Engineer: What is the target, and where is its site?

Analyst: It is a DUF1440 domain-containing protein from Actinomycetes, possibly just one domain of it. The site is mostly helical and largely nonpolar. All structures and binding outcomes here are computed, and none is measured.

Engineer: The target sequence is: MIRSILRGCVAGAAGTTVLNAVTYADMAARGRPSSSTPQDAVEKITERAGHPLPDTDGRDNRLTGLGALSGLAVGTGTGVAVSLLHRAGFRPPVVLGGVVTGLLAMAANDLPMTRLGITDPRTWSAQDWASDVVPHLLFGLATYAAVAASARET

The starting design, a 64-residue minibinder, is: SEDEEEAREAFEDLLEAFFIFNMTAGIFGVLGGDRPESQRRIRRARRAFRRAFRRFIRAARRAA

Backbone model:
């Protein structure tokens, strides 16, 4: 159990690094702004918890930091979930497992964001869809490959 | 069917609860990880995730 959790953390960190790198490369190549979706999620969740962030100096920087840290938590948590599923017998070939992992990670991110009113996929352009699908597929491939490789080495 | 619809709804709720749990852990783990309030928020989100997981498993068995 603990080894599978640690493998999942490492795999999720690797996948998150890939997702972030692809996203930052797209920002650099096209000069597009970063998404405010992580900050919006932090605001919604803290508001619903009854602890809205105070309106003090540095609030926007605090939202940016918490959004980024929460993204790391979600990516790491997804890696743990994938590692535990792999331990439990979900062991497709690397490409299929990676694609499935990426699509589930995308649904696990986009569906709650839609329910919170932060995004509406019905309004997405083809480029918006590509900017979501491609990084999540690469996340899934990296995360699942890392899980499968580390399980084989032990 | 009605059973398949419930299983789908339970799965969607599970995905949301999973997301909320990870976000809550990230937010409140940083803002005040030692504070009892932060730990209560994280525990509450974890319990909601476990409930959603059990609901999904039960609904999936009925739809099978």
């Amino acid at each position: 159990m603990i080894r599978s959790i640690l493998r999942g953390c490492v795999a999720g960190a690797a996948g998150t690094t890939v997702l972030n790198a692809v996203t930052y490369a797209d920002m650099a190549a096209r000069g597009r702004p970063s998404s405010s979706t992580p900050q919006d999620a932090v605001e919604k969740i803290t508001e619903r918890a009854g602890h809205p962030l105070p309106d003090t100096d540095g609030r926007d920087n605090r939202l940016t930091g918490l959004g980024a840290l929460s993204g790391l938590a979600v990516g790491t948590g997804t890696g743990v979930a994938v590692s535990l599923l792999h331990r439990a017998g979900f062991r497709p070939p690397v490409v299929l497992g990676g694609v499935v992992t990426g699509l589930l990670a995308m649904a696990a991110n986009d569906l709650p964001m839609t329910r919170l009113g932060i995004t509406d996929p019905r309004t997405w352009s083809a480029q918006d869809w590509a900017s979501d699908v491609v990084p999540h597929l690469l996340f899934g491939l990296a995360t699942y490959a890392a899980v499968a490789a580390s399980a084989r080495e032990t | 069917s009605e059973d398949e619809e419930e299983a789908r709804e339970a799965f969607e709720d599970l995905l949301e609860a999973f997301f909320i749990f990870n976000m809550t852990a990230g937010i409140f783990g940083v803002l005040g990880g030692d504070r009892p309030e932060s730990q209560r928020r994280i525990r509450r989100a974890r319990r909601a995730f476990r409930r959603a997981f059990r609901r999904f498993i039960r609904a999936a068995r009925r739809a099978a």

Analyst: That design is our initial reference, and it meets the target mainly through its first helix. Edits carry forward only when a candidate improves on the reference and replaces it.

Engineer: Take E12→L/F19→Q. In the binder's first helix, E12 touches target L111 and forms a salt bridge with R115, while F19 lies against target V74, N109, P112 and M113. Is this candidate predicted to outperform the reference?

Analyst: No, it underperforms badly. The prediction gives no reliable pose, so the new contacts are unknown and neither edit can be singled out.

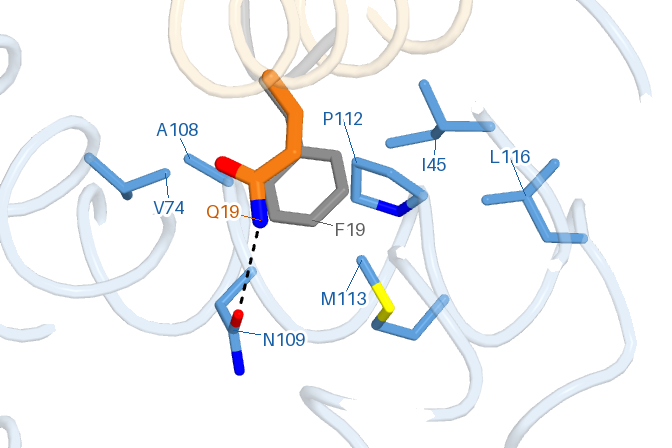
F19→Q near target V74, N109, P112 and M113, with the old side chain gray, the new one orange and target residues blue. Throughout, dashed lines are the polar contacts of just the one model drawn; the description keeps to bonds found in a majority of the models.

Engineer: Is binding lost with N22→E/Q39→R? Binder N22 touches target V74, and Q39, in the second helix, has no lasting contact.

Analyst: Yes, predicted binding declines. E22 meets target A73 and V74, R39 makes no stable contact, and binder F18 loses target A81. A charge against nonpolar side chains may be costly, since it sheds water without gaining a partner.

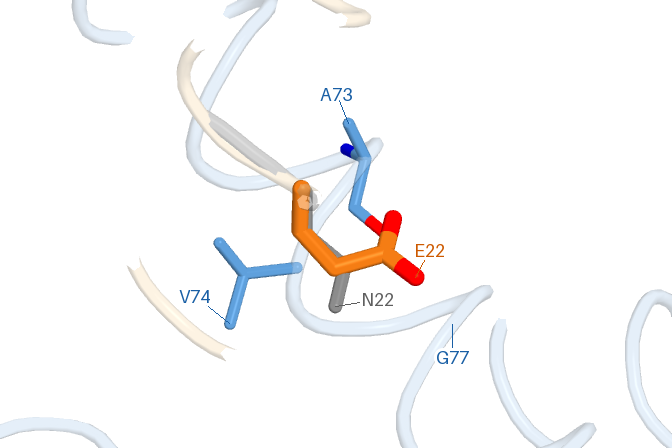
N22→E near target A73, V74 and G77.

Engineer: Binder G26, in the first helix, only grazes target S70 and A73. In which direction does G26→V push binding?

Analyst: Upward in the prediction, making this the reference. V26 rests against target L69 and S70, and nearby contacts shift, with binder M23 trading target V74 for V42. Valine probably fills space that glycine leaves empty.

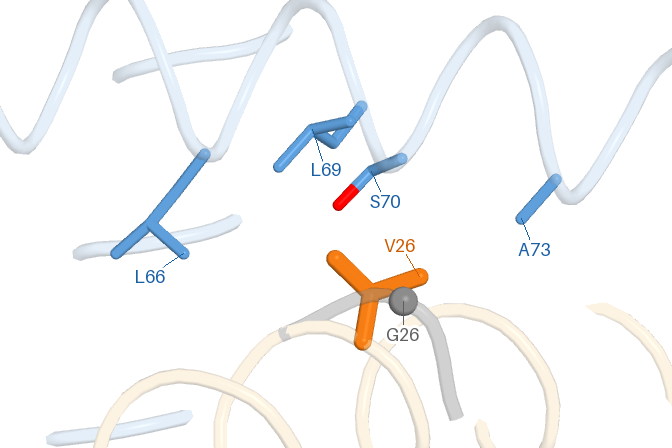
G26→V near target L66, L69, S70 and A73.

Engineer: Would I27→L/E37→Q lose grip? Binder I27 sits against target V42, I45 and T46, and E37, in the second helix, hydrogen-bonds to target H51.

Analyst: Yes, its modelled grip loosens sharply. L27 trades target T46 for L66, and Q37 hardly reaches H51. Altered branching and the lost hydrogen bond could each contribute.

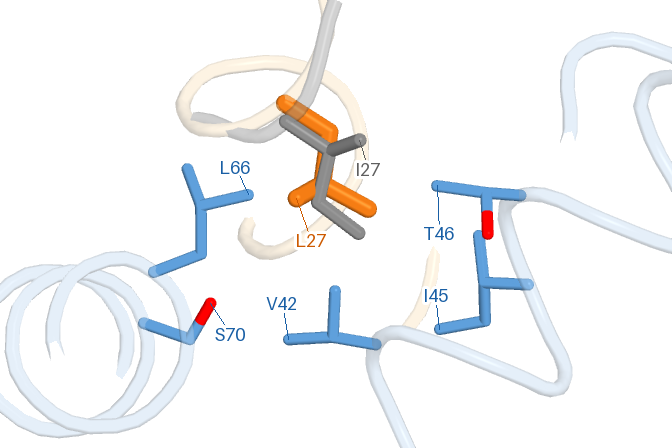
I27→L near target V42, I45, T46 and L66.

Engineer: Does E16→I/F19→E beat the reference? Binder E16 touches target P112 and pairs with R115, and F19 now contacts target V74, P112 and M113.

Analyst: No, it is predicted to underperform. I16 touches target L111 and P112, E19 loses M113, and the salt bridges from binder positions 12 and 16 to R115 disappear. Losing those while placing a charge on a nonpolar patch may explain it.

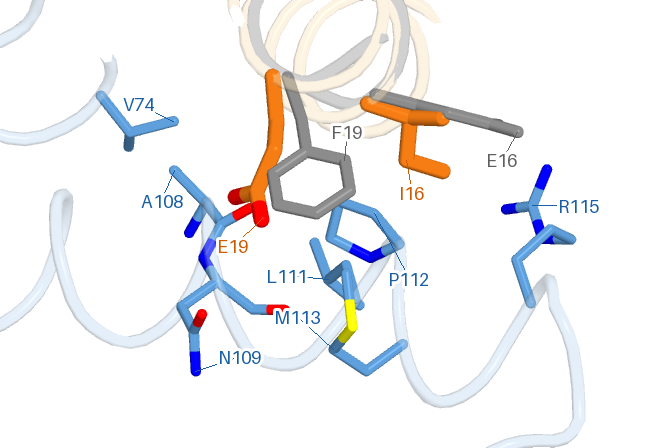
E16→I/F19→E near target V74, L111, P112, M113 and R115.

Engineer: E16→D/R41→I shortens that same acid and replaces a second-helix arginine that touches target A49 and hydrogen-bonds to its backbone. Is binding lost?

Analyst: No, the prediction shows a gain, and both edits join the reference. D16 keeps the salt bridge to target R115, and binder I41 leans on target H51. A shorter acid may pair with less loss of flexibility, or isoleucine may suit that edge, but their shares are unknown.

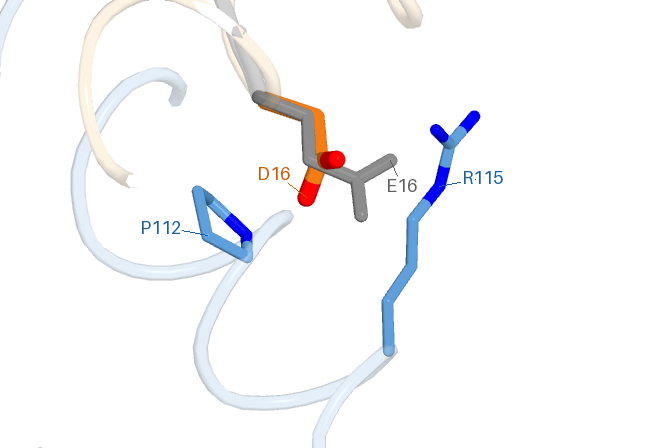
E16→D near target P112 and R115.

Engineer: Which way does F19→Q/I57→R move binding? Binder F19 still meets target V74, P112 and M113, while I57, in the second helix, has no regular contact.

Analyst: Nowhere; predicted binding stays about level. Q19 retains target V74 and P112 and hydrogen-bonds to N109, perhaps offsetting the missing ring. R57 stays off the interface. This casts suspicion on E12→L in the earlier pairing, although the reference has since changed.

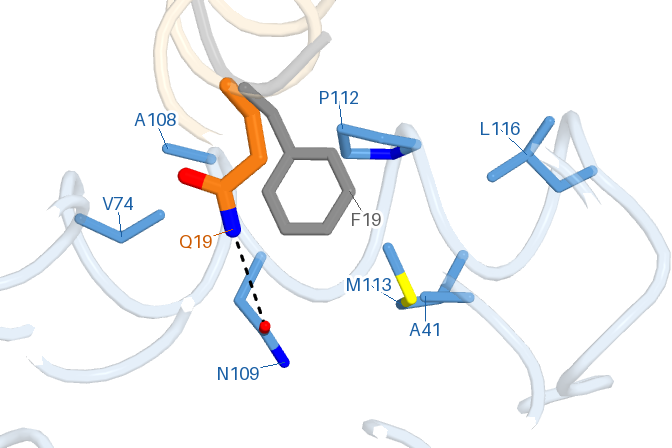
F19→Q near target V74, N109, P112 and M113.

Engineer: Binder E2, at the start of the first helix, has no stable contact. Would E2→D weaken the grip?

Analyst: No, the computed grip is about the same. D2 keeps the charge and also stays clear of the target.

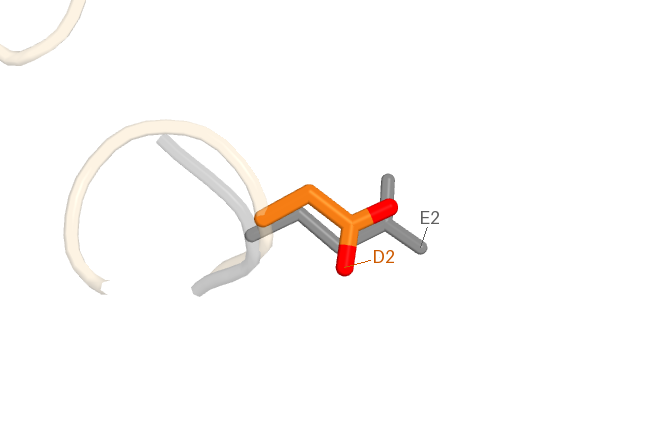
E2→D, with no target residue close enough to show.

Engineer: Binder E6, a turn along, also lacks a lasting contact. Does E6→D outperform the reference?

Analyst: No, predicted performance is on par. D6 finds no partner either, so side-chain length probably matters little here.

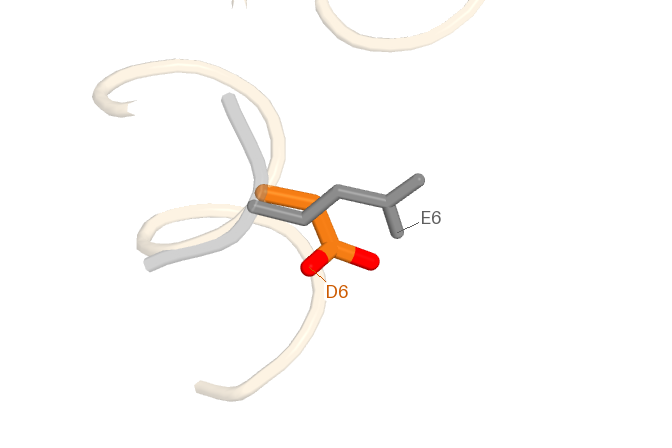
E6→D, with no target residue within drawing range.

Engineer: Binder D16 pairs with target R115, and I20 touches target I45. Does D16→E/I20→F cost binding?

Analyst: Yes, modelled binding declines. E16 keeps the salt bridge and F20 reaches target L116 as well as I45, but binder M23 loses target V42. The ring may displace its neighbors, or restoring glutamate may undo an earlier benefit.

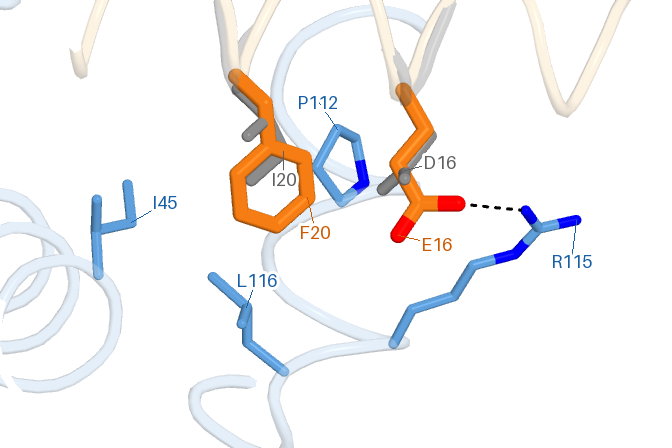
D16→E/I20→F near target I45, P112, R115 and L116.

Engineer: Binder N22 touches target V74, and R35, in the binder's loop, has no persistent contact. Where does N22→I/R35→D take binding?

Analyst: Upward, by prediction, so both edits enter the reference. I22 lies against target A73 and V74, binder F19 regains target N109, and D35 stays off the interface. Glutamate reaches the same pair in a weaker candidate, suggesting that this patch prefers a nonpolar partner, though neither edit at 22 appears alone.

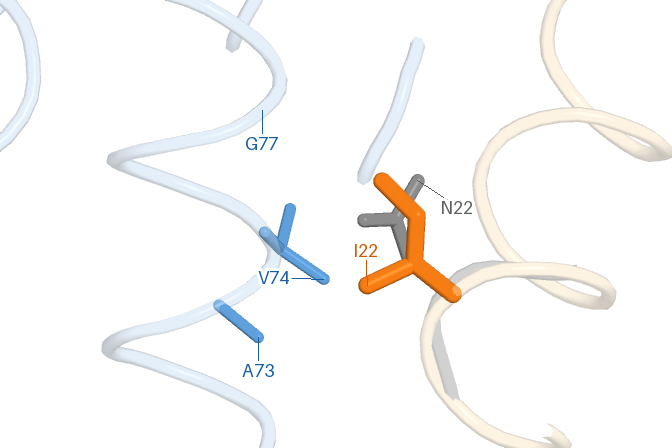
N22→I near target A73, V74 and G77.

Engineer: Would F19→G/E37→S loosen the hold? Binder F19 covers target V74, N109, P112 and M113, and E37 hydrogen-bonds to target H51.

Analyst: No, the predicted hold is roughly unchanged. G19 just brushes target A108 and P112, while S37 preserves the hydrogen bond. Binder F18 picks up A108 and I20 picks up P112, so neighbors may compensate for the ring.

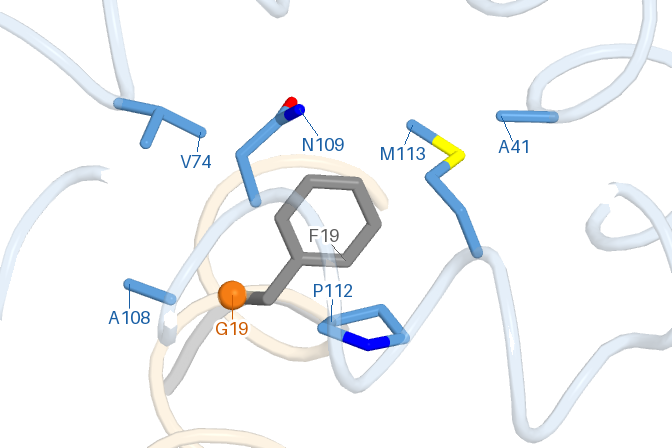
F19→G near target V74, A108, N109, P112 and M113.

Engineer: Binder M23 spans target A41, V42, I45 and S70, and V26 meets target L69 and S70. Is M23→H/V26→A an improvement?

Analyst: No, it falls behind in the prediction. H23 keeps only target I45 and S70, and A26 scarcely reaches the surface. Both edits probably leave nonpolar space unfilled, consistent with valine's advantage over glycine at 26.

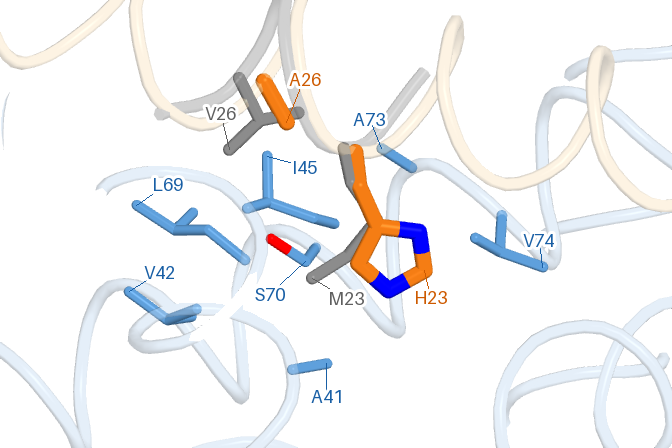
M23→H/V26→A near target A41, V42, I45, L69 and S70.

Engineer: Binder L15 nestles against target A107 and A108. Is binding lost with L15→W?

Analyst: Yes, predicted binding falls steeply. W15 touches target L104 and A108 but loses A107. The rigid double ring is probably too bulky where the helices approach closely.

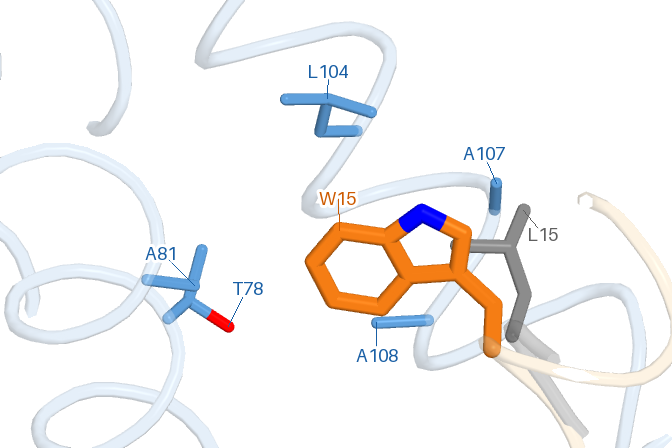
L15→W near target L104, A107 and A108.

Engineer: Binder E12 now touches only target L111. Which way does E12→D push binding?

Analyst: Neither way, as modelled. D12 still touches L111 and remains acidic near target R115, which may be enough.

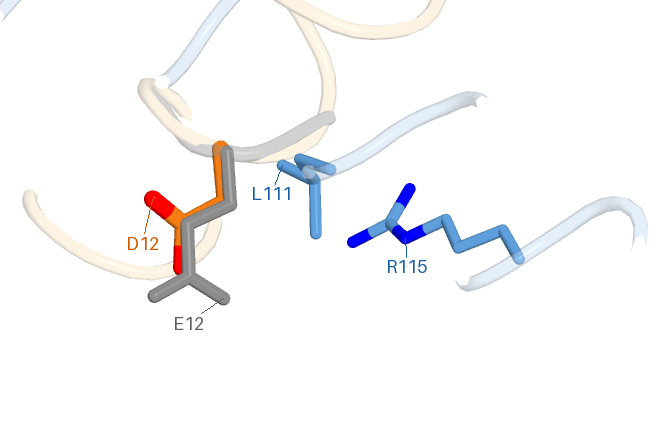
E12→D near target L111 and R115.

Engineer: Would F19→L/F28→L lose grip? Binder F19 has its patch around target V74 and P112, and F28 lies across target T46, A49 and H51.

Analyst: Yes, the expected grip loosens. L19 keeps most of its patch, but L28 only skims target A49. Since position 19 tolerates even glycine in another candidate, losing the ring at 28 is the likelier cause.

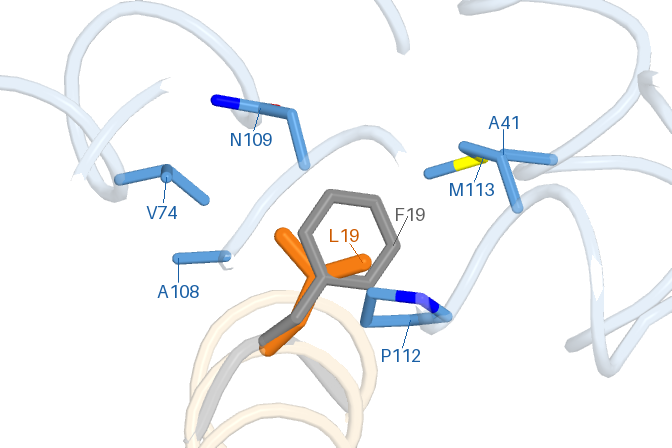
F19→L near target V74, N109, P112 and M113.

Engineer: Binder I27 now contacts target V42 and I45. Does I27→P do better than the reference?

Analyst: No, it is predicted to do worse. P27 contacts target T46 and L66 instead, and binder M23 loses target V42. Proline lacks a backbone hydrogen-bond donor and may distort the helix, besides giving up isoleucine's shape.

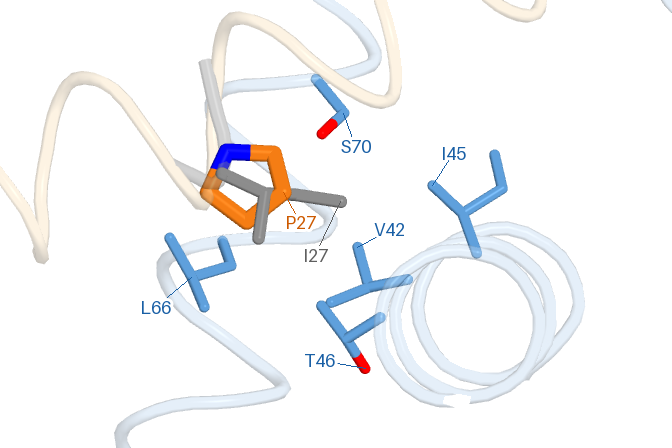
I27→P near target V42, I45, T46 and L66.

Engineer: Binder I20 touches target I45, and V30, late in the first helix, touches target L66. Does I20→L/V30→R sacrifice binding?

Analyst: Yes, computed binding declines. L20 keeps target I45, but R30 has no stable contact and binder L31 loses target L53. Arginine probably suits this leucine-rich patch poorly, though the edit at 20 may contribute.

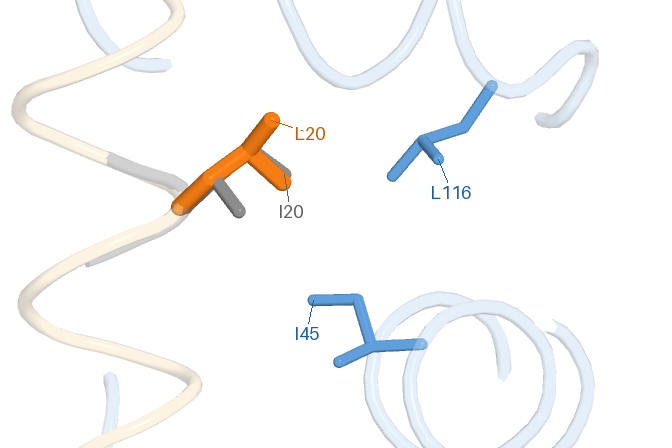
I20→L near target I45 and L116.

Engineer: Which design is best overall?

Analyst: The one carrying E16→D/N22→I/G26→V/R35→D/R41→I. Its predicted binding is far better than the start's, with a confidently modelled interface.

Its sequence is: SEDEEEAREAFEDLLDAFFIFIMTAVIFGVLGGDDPESQRIIRRARRAFRRAFRRFIRAARRAA

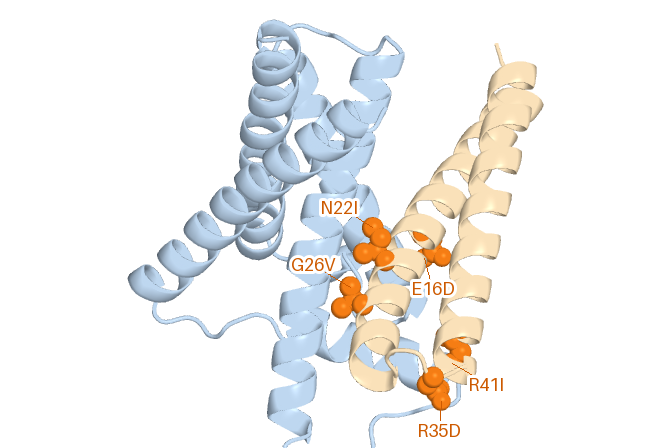
The final complex, with the target pale blue, the binder pale orange and side chains that differ from the start as orange spheres.

Engineer: What does this target want from a binder?

Analyst: The predictions favor a helix with a closely fitted nonpolar face. Single edits support leucine at binder position 15 against target A107 and A108, valine at 26 against L69 and S70, and isoleucine at 27 against V42 and I45. Paired edits suggest, less firmly, isoleucine at binder positions 20 and 22, methionine at 23, an aromatic ring at 28 and valine at 30.

At the edges, they favor an acid at binder position 16, probably aspartate, for target R115, and a hydrogen-bond partner at 37 for target H51. Binder position 12 accepts either acid, 2 and 6 accept aspartate, and 19 is more forgiving than its contacts suggest. They disfavor tryptophan at 15, proline at 27, shrinking 26 and, more tentatively, charges at 22 or 30, where the binder faces nonpolar target side chains.